Substitutions in a minibinder against a Eubacteriales methyltransferase domain protein

The target is a methyltransferase type 11 domain-containing protein from Eubacteriales. Its site is a largely hydrophobic surface of strands, with helices and loops alongside. Every structure and binding effect described here is a computed prediction, and none has been measured.

Target sequence: MMLYHVPDIDKALVETHRVLKKGGRFYCATLGENGIGSYIRNALGLPKENLCKFTLQNGAEYLKKLFNTVEKKIYDDALAVTDINDLIAYIHTLPWAEKLRSIPEKEMIDVLEERRENGVIFIPKEYGMFSSRIKK

Starting binder, 84 residues: GRFKIFIFAFPPSNPSSFNYFVVAFAVNDDDLDDDDEEEIFKILMSPKPILSETQSEEAIEEAAEVVEDIADEYDSTFFMAFFN

Predicted structure:
Amino acid sequence: MMLYHVPDIDKALVETHRVLKKGGRFYCATLGENGIGSYIRNALGLPKENLCKFTLQNGAEYLKKLFNTVEKKIYDDALAVTDINDLIAYIHTLPWAEKLRSIPEKEMIDVLEERRENGVIFIPKEYGMFSSRIKK
Amino acid sequence: GRFKIFIFAFPPSNPSSFNYFVVAFAVNDDDLDDDDEEEIFKILMSPKPILSETQSEEAIEEAAEVVEDIADEYDSTFFMAFFN
């Protein structure tokens, strides 16, 4: 499998637009800025940090420079956490988990458990897709 | 071909972050209908963890496997990208 390096979002989109014909369409999936990571950072009192430069919140701004019609479709999903240890394990897989070394695990559990309602900690996911069209 | 598939690896907002994958699907055919677009949406939102904030090697390998399945199903050329 070949991985294509894209040093600049605008440059990547220009190349995509160049290889499309009239009536061509471009679908791209990405994450939102208000998903699982944002929820966890907020619960733990950490500053908001956008880990991806191309998101559901800003992607249309990039795409509209090159495409005539840009539509966004959100995939509505969530985590329903029942076992806190599953959530703690997930948190340790996050790229910013190193910032958590100063927080005792017991304190993290206590803070996250405050969010539990009716046996579940409900955490929204934010996934979606842009559908973009070249002017005919 | 009708389809070109891209995986964009966008650079992190700061140097301590991990790259994120964006799977993209370019189509050179304006005859697509709502059913075709729904199928593309379902593929891109696959239950495999293509879109993940994790550092997991398993998630990266699963994303690559999904792209391979898409390429085989649509008989198309595809590209994947990393940002440093």

In the starting model, the binder's second strand pairs with target R25 to A29, its third strand pairs with target M2 to V6, and its first helix lies over target Y27 and M129. Each variant is built on and compared with the template, the best design so far. Substitutions come in pairs, so an outcome belongs to both, and any explanation is an inference.

Changing V to Q at position 27 and E to D at position 37 is predicted to leave affinity about the same. In the second strand, binder Q27 keeps the backbone hydrogen bond to target R25 but no longer rests against target Y27. In the first helix, the shorter binder D37 preserves the salt bridge to target R25 and the hydrogen bond to Y27. It adds a hydrogen bond to target S131 but sits near the like charge of E71, so gains and losses may cancel. The template stays.

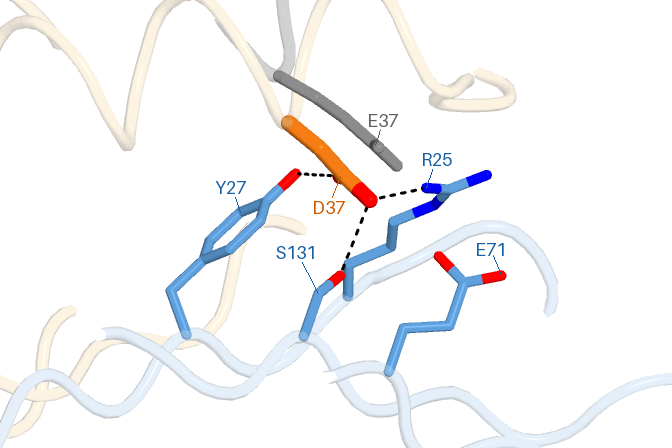
E to D at binder position 37, with the old side chain in gray, the new one in orange, and target R25, Y27, E71 and S131 in blue. Dashes in these pictures mark polar contacts in a single prediction; some don't hold up in repeat predictions, and the text doesn't count them.

For predicted binding, V to P at position 22 with E to F at position 37 is harmful. The model cannot place this variant reliably. Binder V22 only grazes target C28 to T30, but proline lacks a backbone NH and may distort the second strand. Phenylalanine cannot supply the salt bridge to target R25.

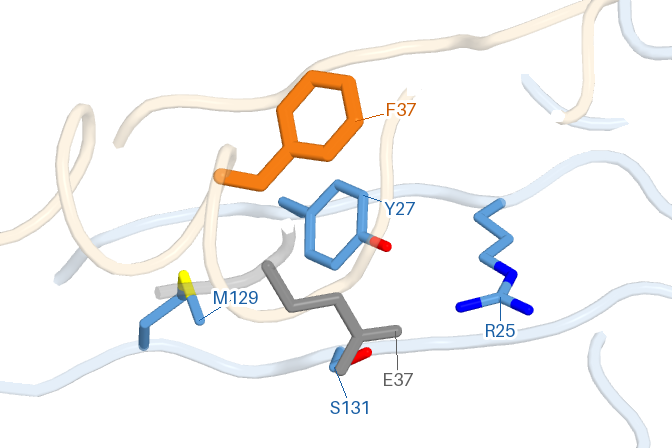
E to F at binder position 37, laid onto the earlier pose, with target R25, Y27, M129 and S131.

With N to Y at position 19 and F to I at position 25, the design performs far better than the template in the model. Binder loop position 19 has no lasting target contact in either form. Binder I25 keeps the backbone bond to target Y27 while giving up the ring's packing against it, and binder F8 and L44 gain contacts with target T16 and C28, respectively. Beta-branched isoleucine suits a strand and may let the surfaces settle together, though the contacts hardly explain so large a gain. This becomes the template.

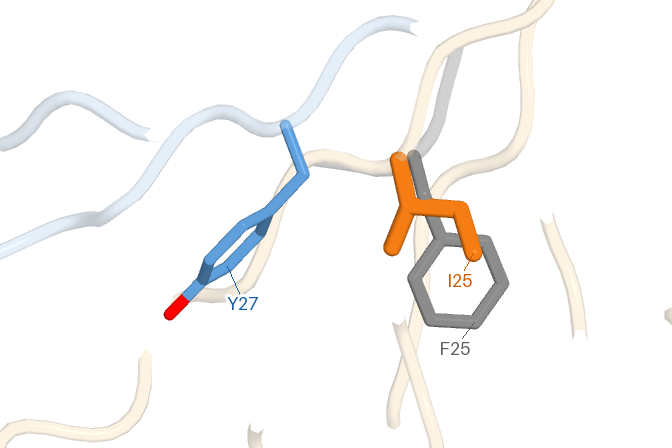
F to I at binder position 25, beside target Y27.

From what the model says, V to I at position 27 with F to W at position 79 greatly diminishes binding. Binder I27 retains the backbone bond to target R25. In the third strand, binder F79 lies against target M2 and Y4, whereas W79 finds no stable contact and the binder shifts. The larger ring may not fit there.

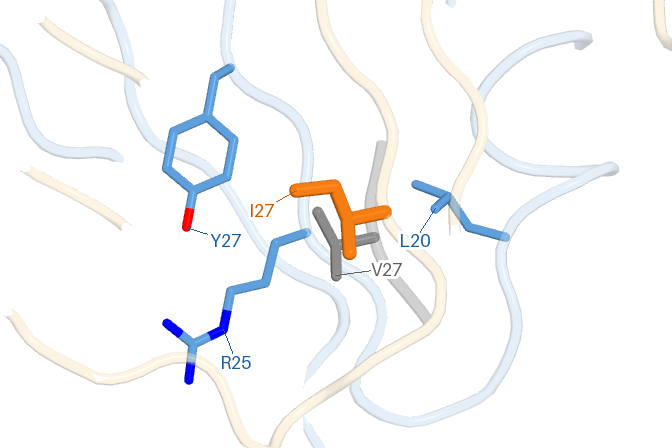
V to I at binder position 27, with target L20, R25 and Y27.

The next variant carries S to P at position 17 and Y to E at position 20, and its predicted binding is stronger than the template's. Binder P17 gives a previously unengaged loop position a contact with target P95, and may stiffen that loop. In the second strand, binder E20 keeps tyrosine's contact with target C52 and its hydrogen bond to the K53 backbone, then adds packing on K53 and a bond to the F54 backbone. A carboxylate is well suited to accepting bonds from a loop's exposed NH groups. Both substitutions are carried forward.

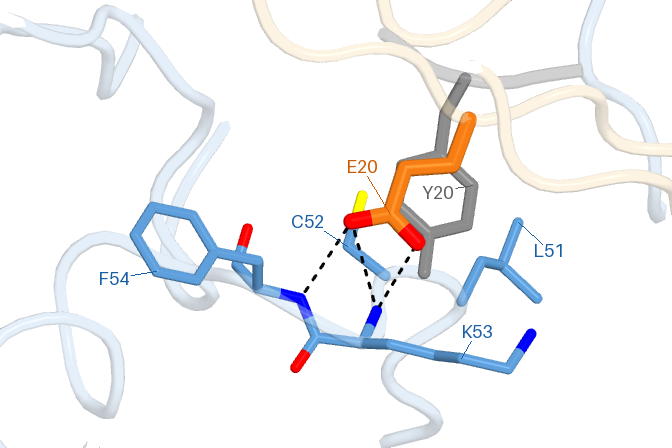
Y to E at binder position 20, with target L51, C52, K53 and F54.

Substituting F to L at position 6 and E to K at position 37 sharply compromises predicted affinity, and no dependable pose emerges. Leucine removes the first-strand ring that rests on target T16. Lysine puts a positive charge where glutamate paired with target R25, probably turning attraction into repulsion.

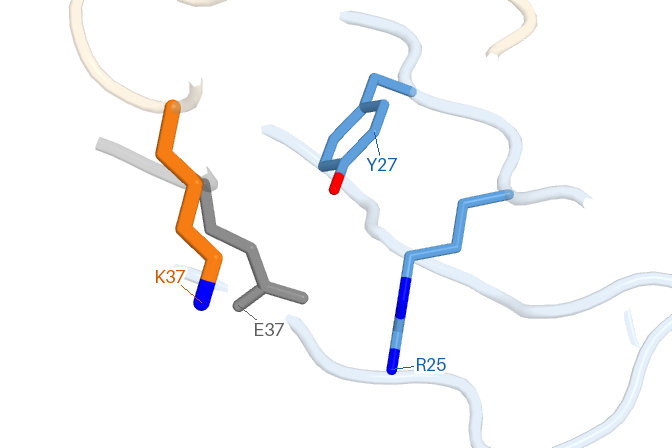
E to K at binder position 37, with target R25 and Y27.

In the model, F to M at position 8 with F to Y at position 83 is very harmful to binding. In the first strand, binder F8 covers target A12, T16 and F26, while the flexible M8 only brushes A12 and F26. At the end of the third strand, binder Y83 keeps target V6, D8 and A12 but loses I9. Both changes appear to loosen hydrophobic packing around the same target helix.

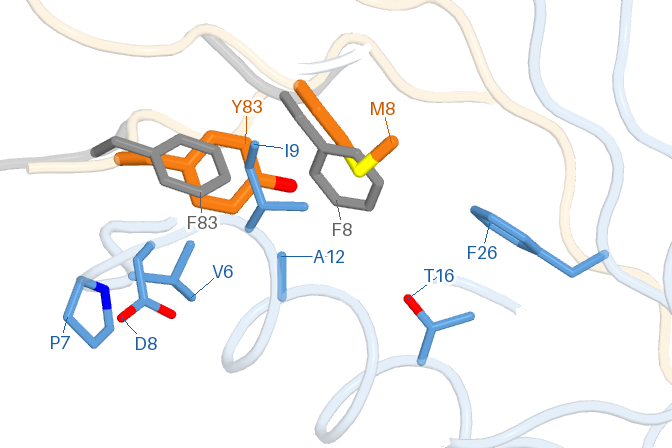
F to Y at binder position 83 and F to M at position 8, with target V6 to I9, A12, T16 and F26.

The form with A to M at position 24 and E to Q at position 37 is predicted to perform far worse than the template. Its placement is uncertain. Binder A24, in the second strand, fits against target F26 and C28, where methionine may be too long. Glutamine can still form hydrogen bonds but has no charge to pair with target R25.

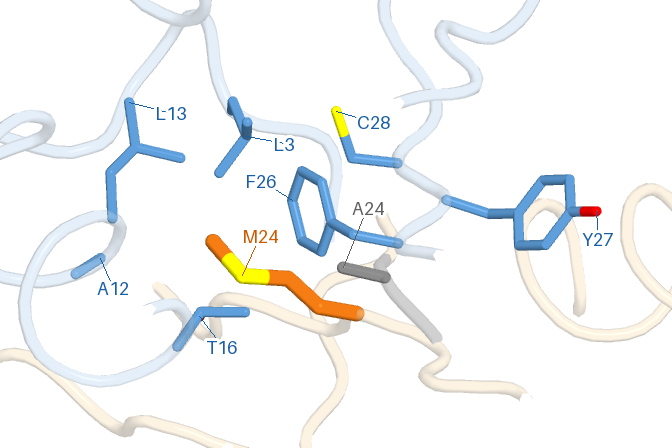
A to M at binder position 24, with target L3, A12, L13, T16 and F26 to C28.

The model suggests that F to Y at position 18 with E to L at position 37 strongly weakens binding. Binder loop residue F18 touches target L51, C52 and P95, but Y18 keeps only P95, perhaps because its hydroxyl is unwelcome among these nonpolar groups. Binder L37 loses both the salt bridge to target R25 and the hydrogen bond to Y27.

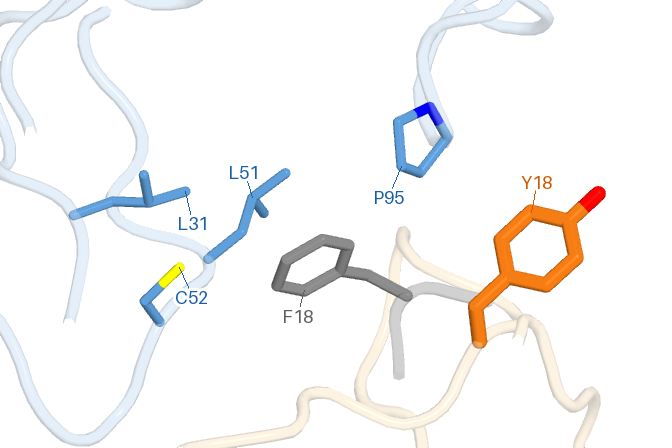
F to Y at binder position 18, with target L31, L51, C52 and P95.

For the variant with S to A at position 52 and F to I at position 83, computed binding is stronger than the template's. Binder loop position 52 only skims target L31 either way, and binder I83 touches the same target V6, D8, I9 and A12 as phenylalanine. A compact, strand-favoring side chain may fit more easily, but the contacts do not account for the improvement. This is the new template.

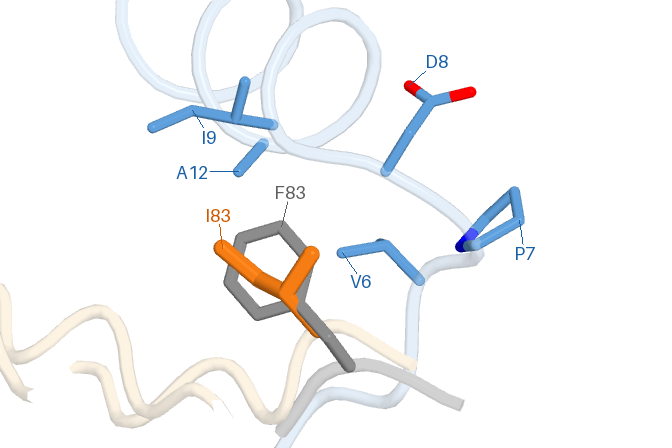
F to I at binder position 83, with target V6 to I9 and A12.

Changing S to L at position 16 and F to W at position 78 is expected to cut affinity severely. Binder loop residue S16 hydrogen bonds to the backbone of target L51, which a leucine side chain cannot do. Binder L16 instead meets target I36 and K125 in a shifted pose. In the third strand, binder W78 loses the packing on target M1 and the backbone bond to M2, a loss the new contacts apparently cannot offset.

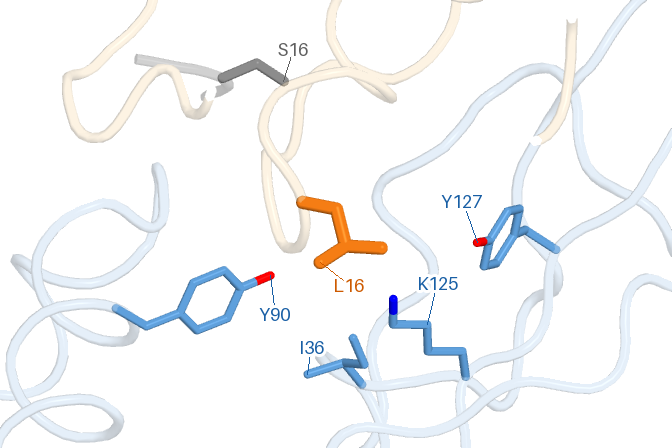
S to L at binder position 16, with the old binder laid onto the new pose and target I36, Y90, K125 and Y127.

For modelled binding, I to L at position 25 with D to A at position 29 is highly detrimental. Binder L25 keeps the backbone bond to target Y27, and loop position 29 stays in only marginal contact with target G23 and R25. Elsewhere, the binder's loop hydrogen bonds to target L51 and K53 disappear. The local contacts leave the size of this loss unexplained.

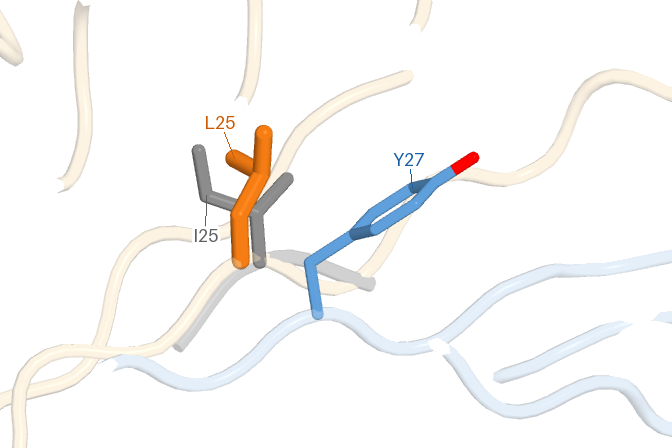
I to L at binder position 25, beside target Y27.

With F to H at position 6 and F to Y at position 18, the design is computed to perform far worse than the template. The binder shifts, and its H6 leaves target T16 to hydrogen bond with Y4, while its F8 loses target L13 and T16. Binder Y18 again holds only target P95. Both rings become more polar, which seems to suit neither patch.

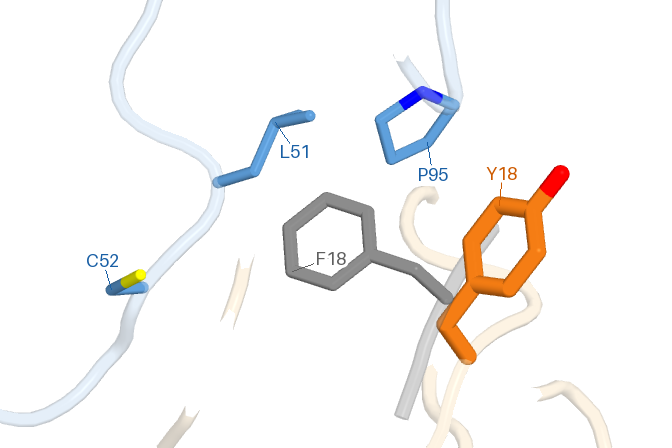
F to Y at binder position 18, with target L51, C52 and P95.

According to the model, F to H at position 6 with D to E at position 30 markedly diminishes binding. Here binder H6 stays on target T16 and even hydrogen bonds to it, while loop residue E30 keeps aspartate's contacts with target G23 and R25. Yet the pose moves, and binder F8 loses target L13. An added hydrogen bond may be poor compensation for a hydrophobic ring at position 6.

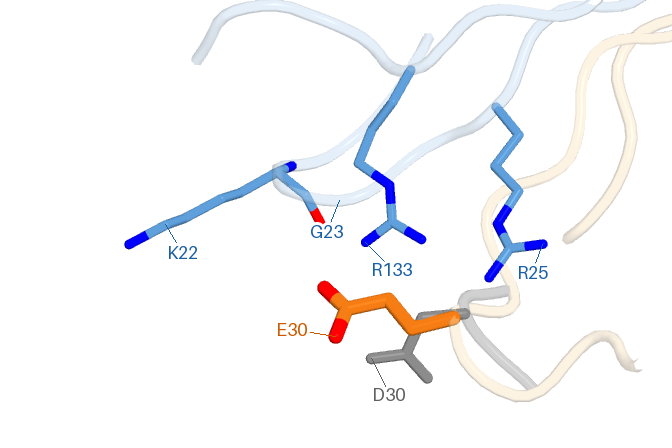
D to E at binder position 30, with target K22, G23, R25 and R133.

The next variant has F to M at position 41 and I to H at position 83, and its predicted binding is weaker than the template's. In the first helix, binder M41 retains the contacts with target Y75 and M129. Binder H83 keeps target V6 and gains P7 but loses D8, I9 and A12, suggesting that a polar ring covers this patch poorly.

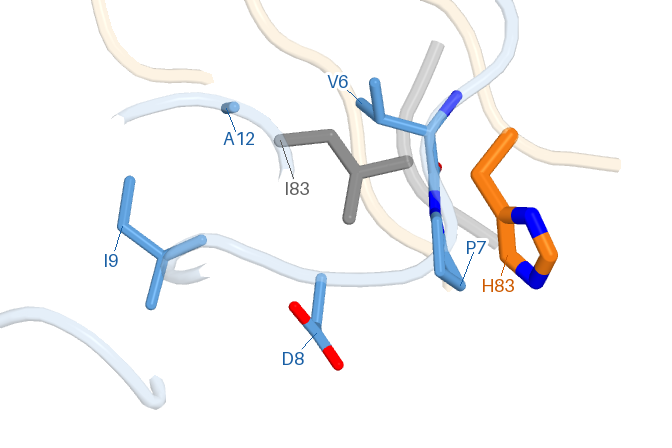
I to H at binder position 83, with target V6 to I9 and A12.

Substituting K to E at position 4 and I to S at position 83 lowers predicted affinity. In the first strand, binder K4 leans on target V19, probably through its long aliphatic stem, and E4 loses that contact. Binder S83 trades isoleucine's packing for hydrogen bonds to the backbone of target V6 and P7, and is probably too small to reach I9 and A12.

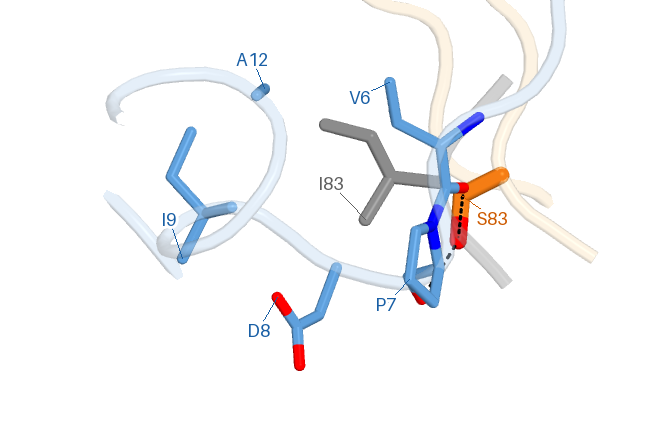
I to S at binder position 83, with target V6 to I9 and A12.

For predicted binding, L to A at position 51 with F to L at position 82 is very damaging. Binder loop residue L51 has only a glancing contact with target L31, which alanine loses. Binder F82 lies on target L3 and H5 and makes backbone bonds to Y4 and V6. L82 keeps none of these in the shifted pose, so the ring may help hold the third strand in place.

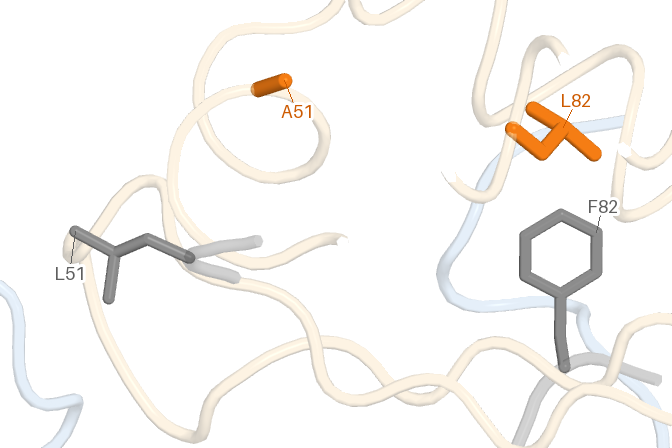
F to L at binder position 82 and L to A at position 51, with the old binder laid onto the new pose and no target residue close enough to draw.

The best design carries S to P at position 17, N to Y at 19, Y to E at 20, F to I at 25, S to A at 52 and F to I at 83. It is predicted to bind far better than the starting binder, with a confidently modelled interface.

Final binder: GRFKIFIFAFPPSNPSPFYEFVVAIAVNDDDLDDDDEEEIFKILMSPKPILAETQSEEAIEEAAEVVEDIADEYDSTFFMAFIN

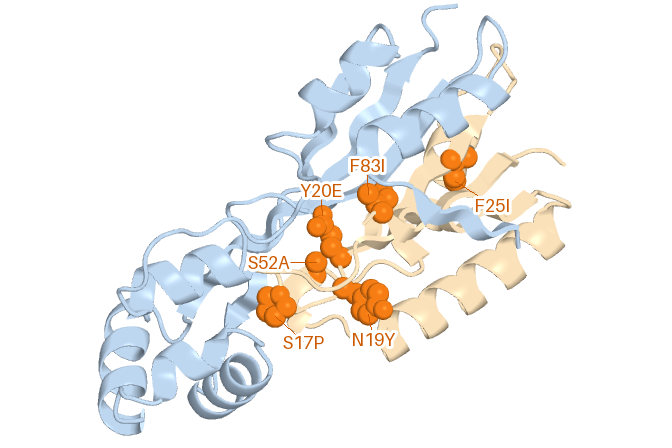
The whole final complex, with the target in pale blue, the binder in pale orange and the side chains that differ from the start as orange spheres.

The predictions favor a binder that pairs with both target strands, through binder positions 23 to 27 and 78 to 84, and surrounds them with closely fitted hydrophobic side chains. They favor phenylalanine at binder positions 6 and 8 against the target helix bearing T16, at 18 against target L51, C52 and P95, and at 78, 79 and 82 along the target's first residues. The preferred design has a small residue at 24 and isoleucine at 25 and 83, the latter reaching target I9 and A12. Its polar anchors include an acid at 37 for target R25 and Y27, and serine at 16 and glutamate at 20 for the backbone of the target's L51 to F54 loop.

Since no substitution is tested alone, the cautions are provisional. The predictions argue against removing the negative charge at binder position 37, putting polar groups at 6, 18 or 83, adding bulk at 24, 78 or 79, and placing proline within the second strand.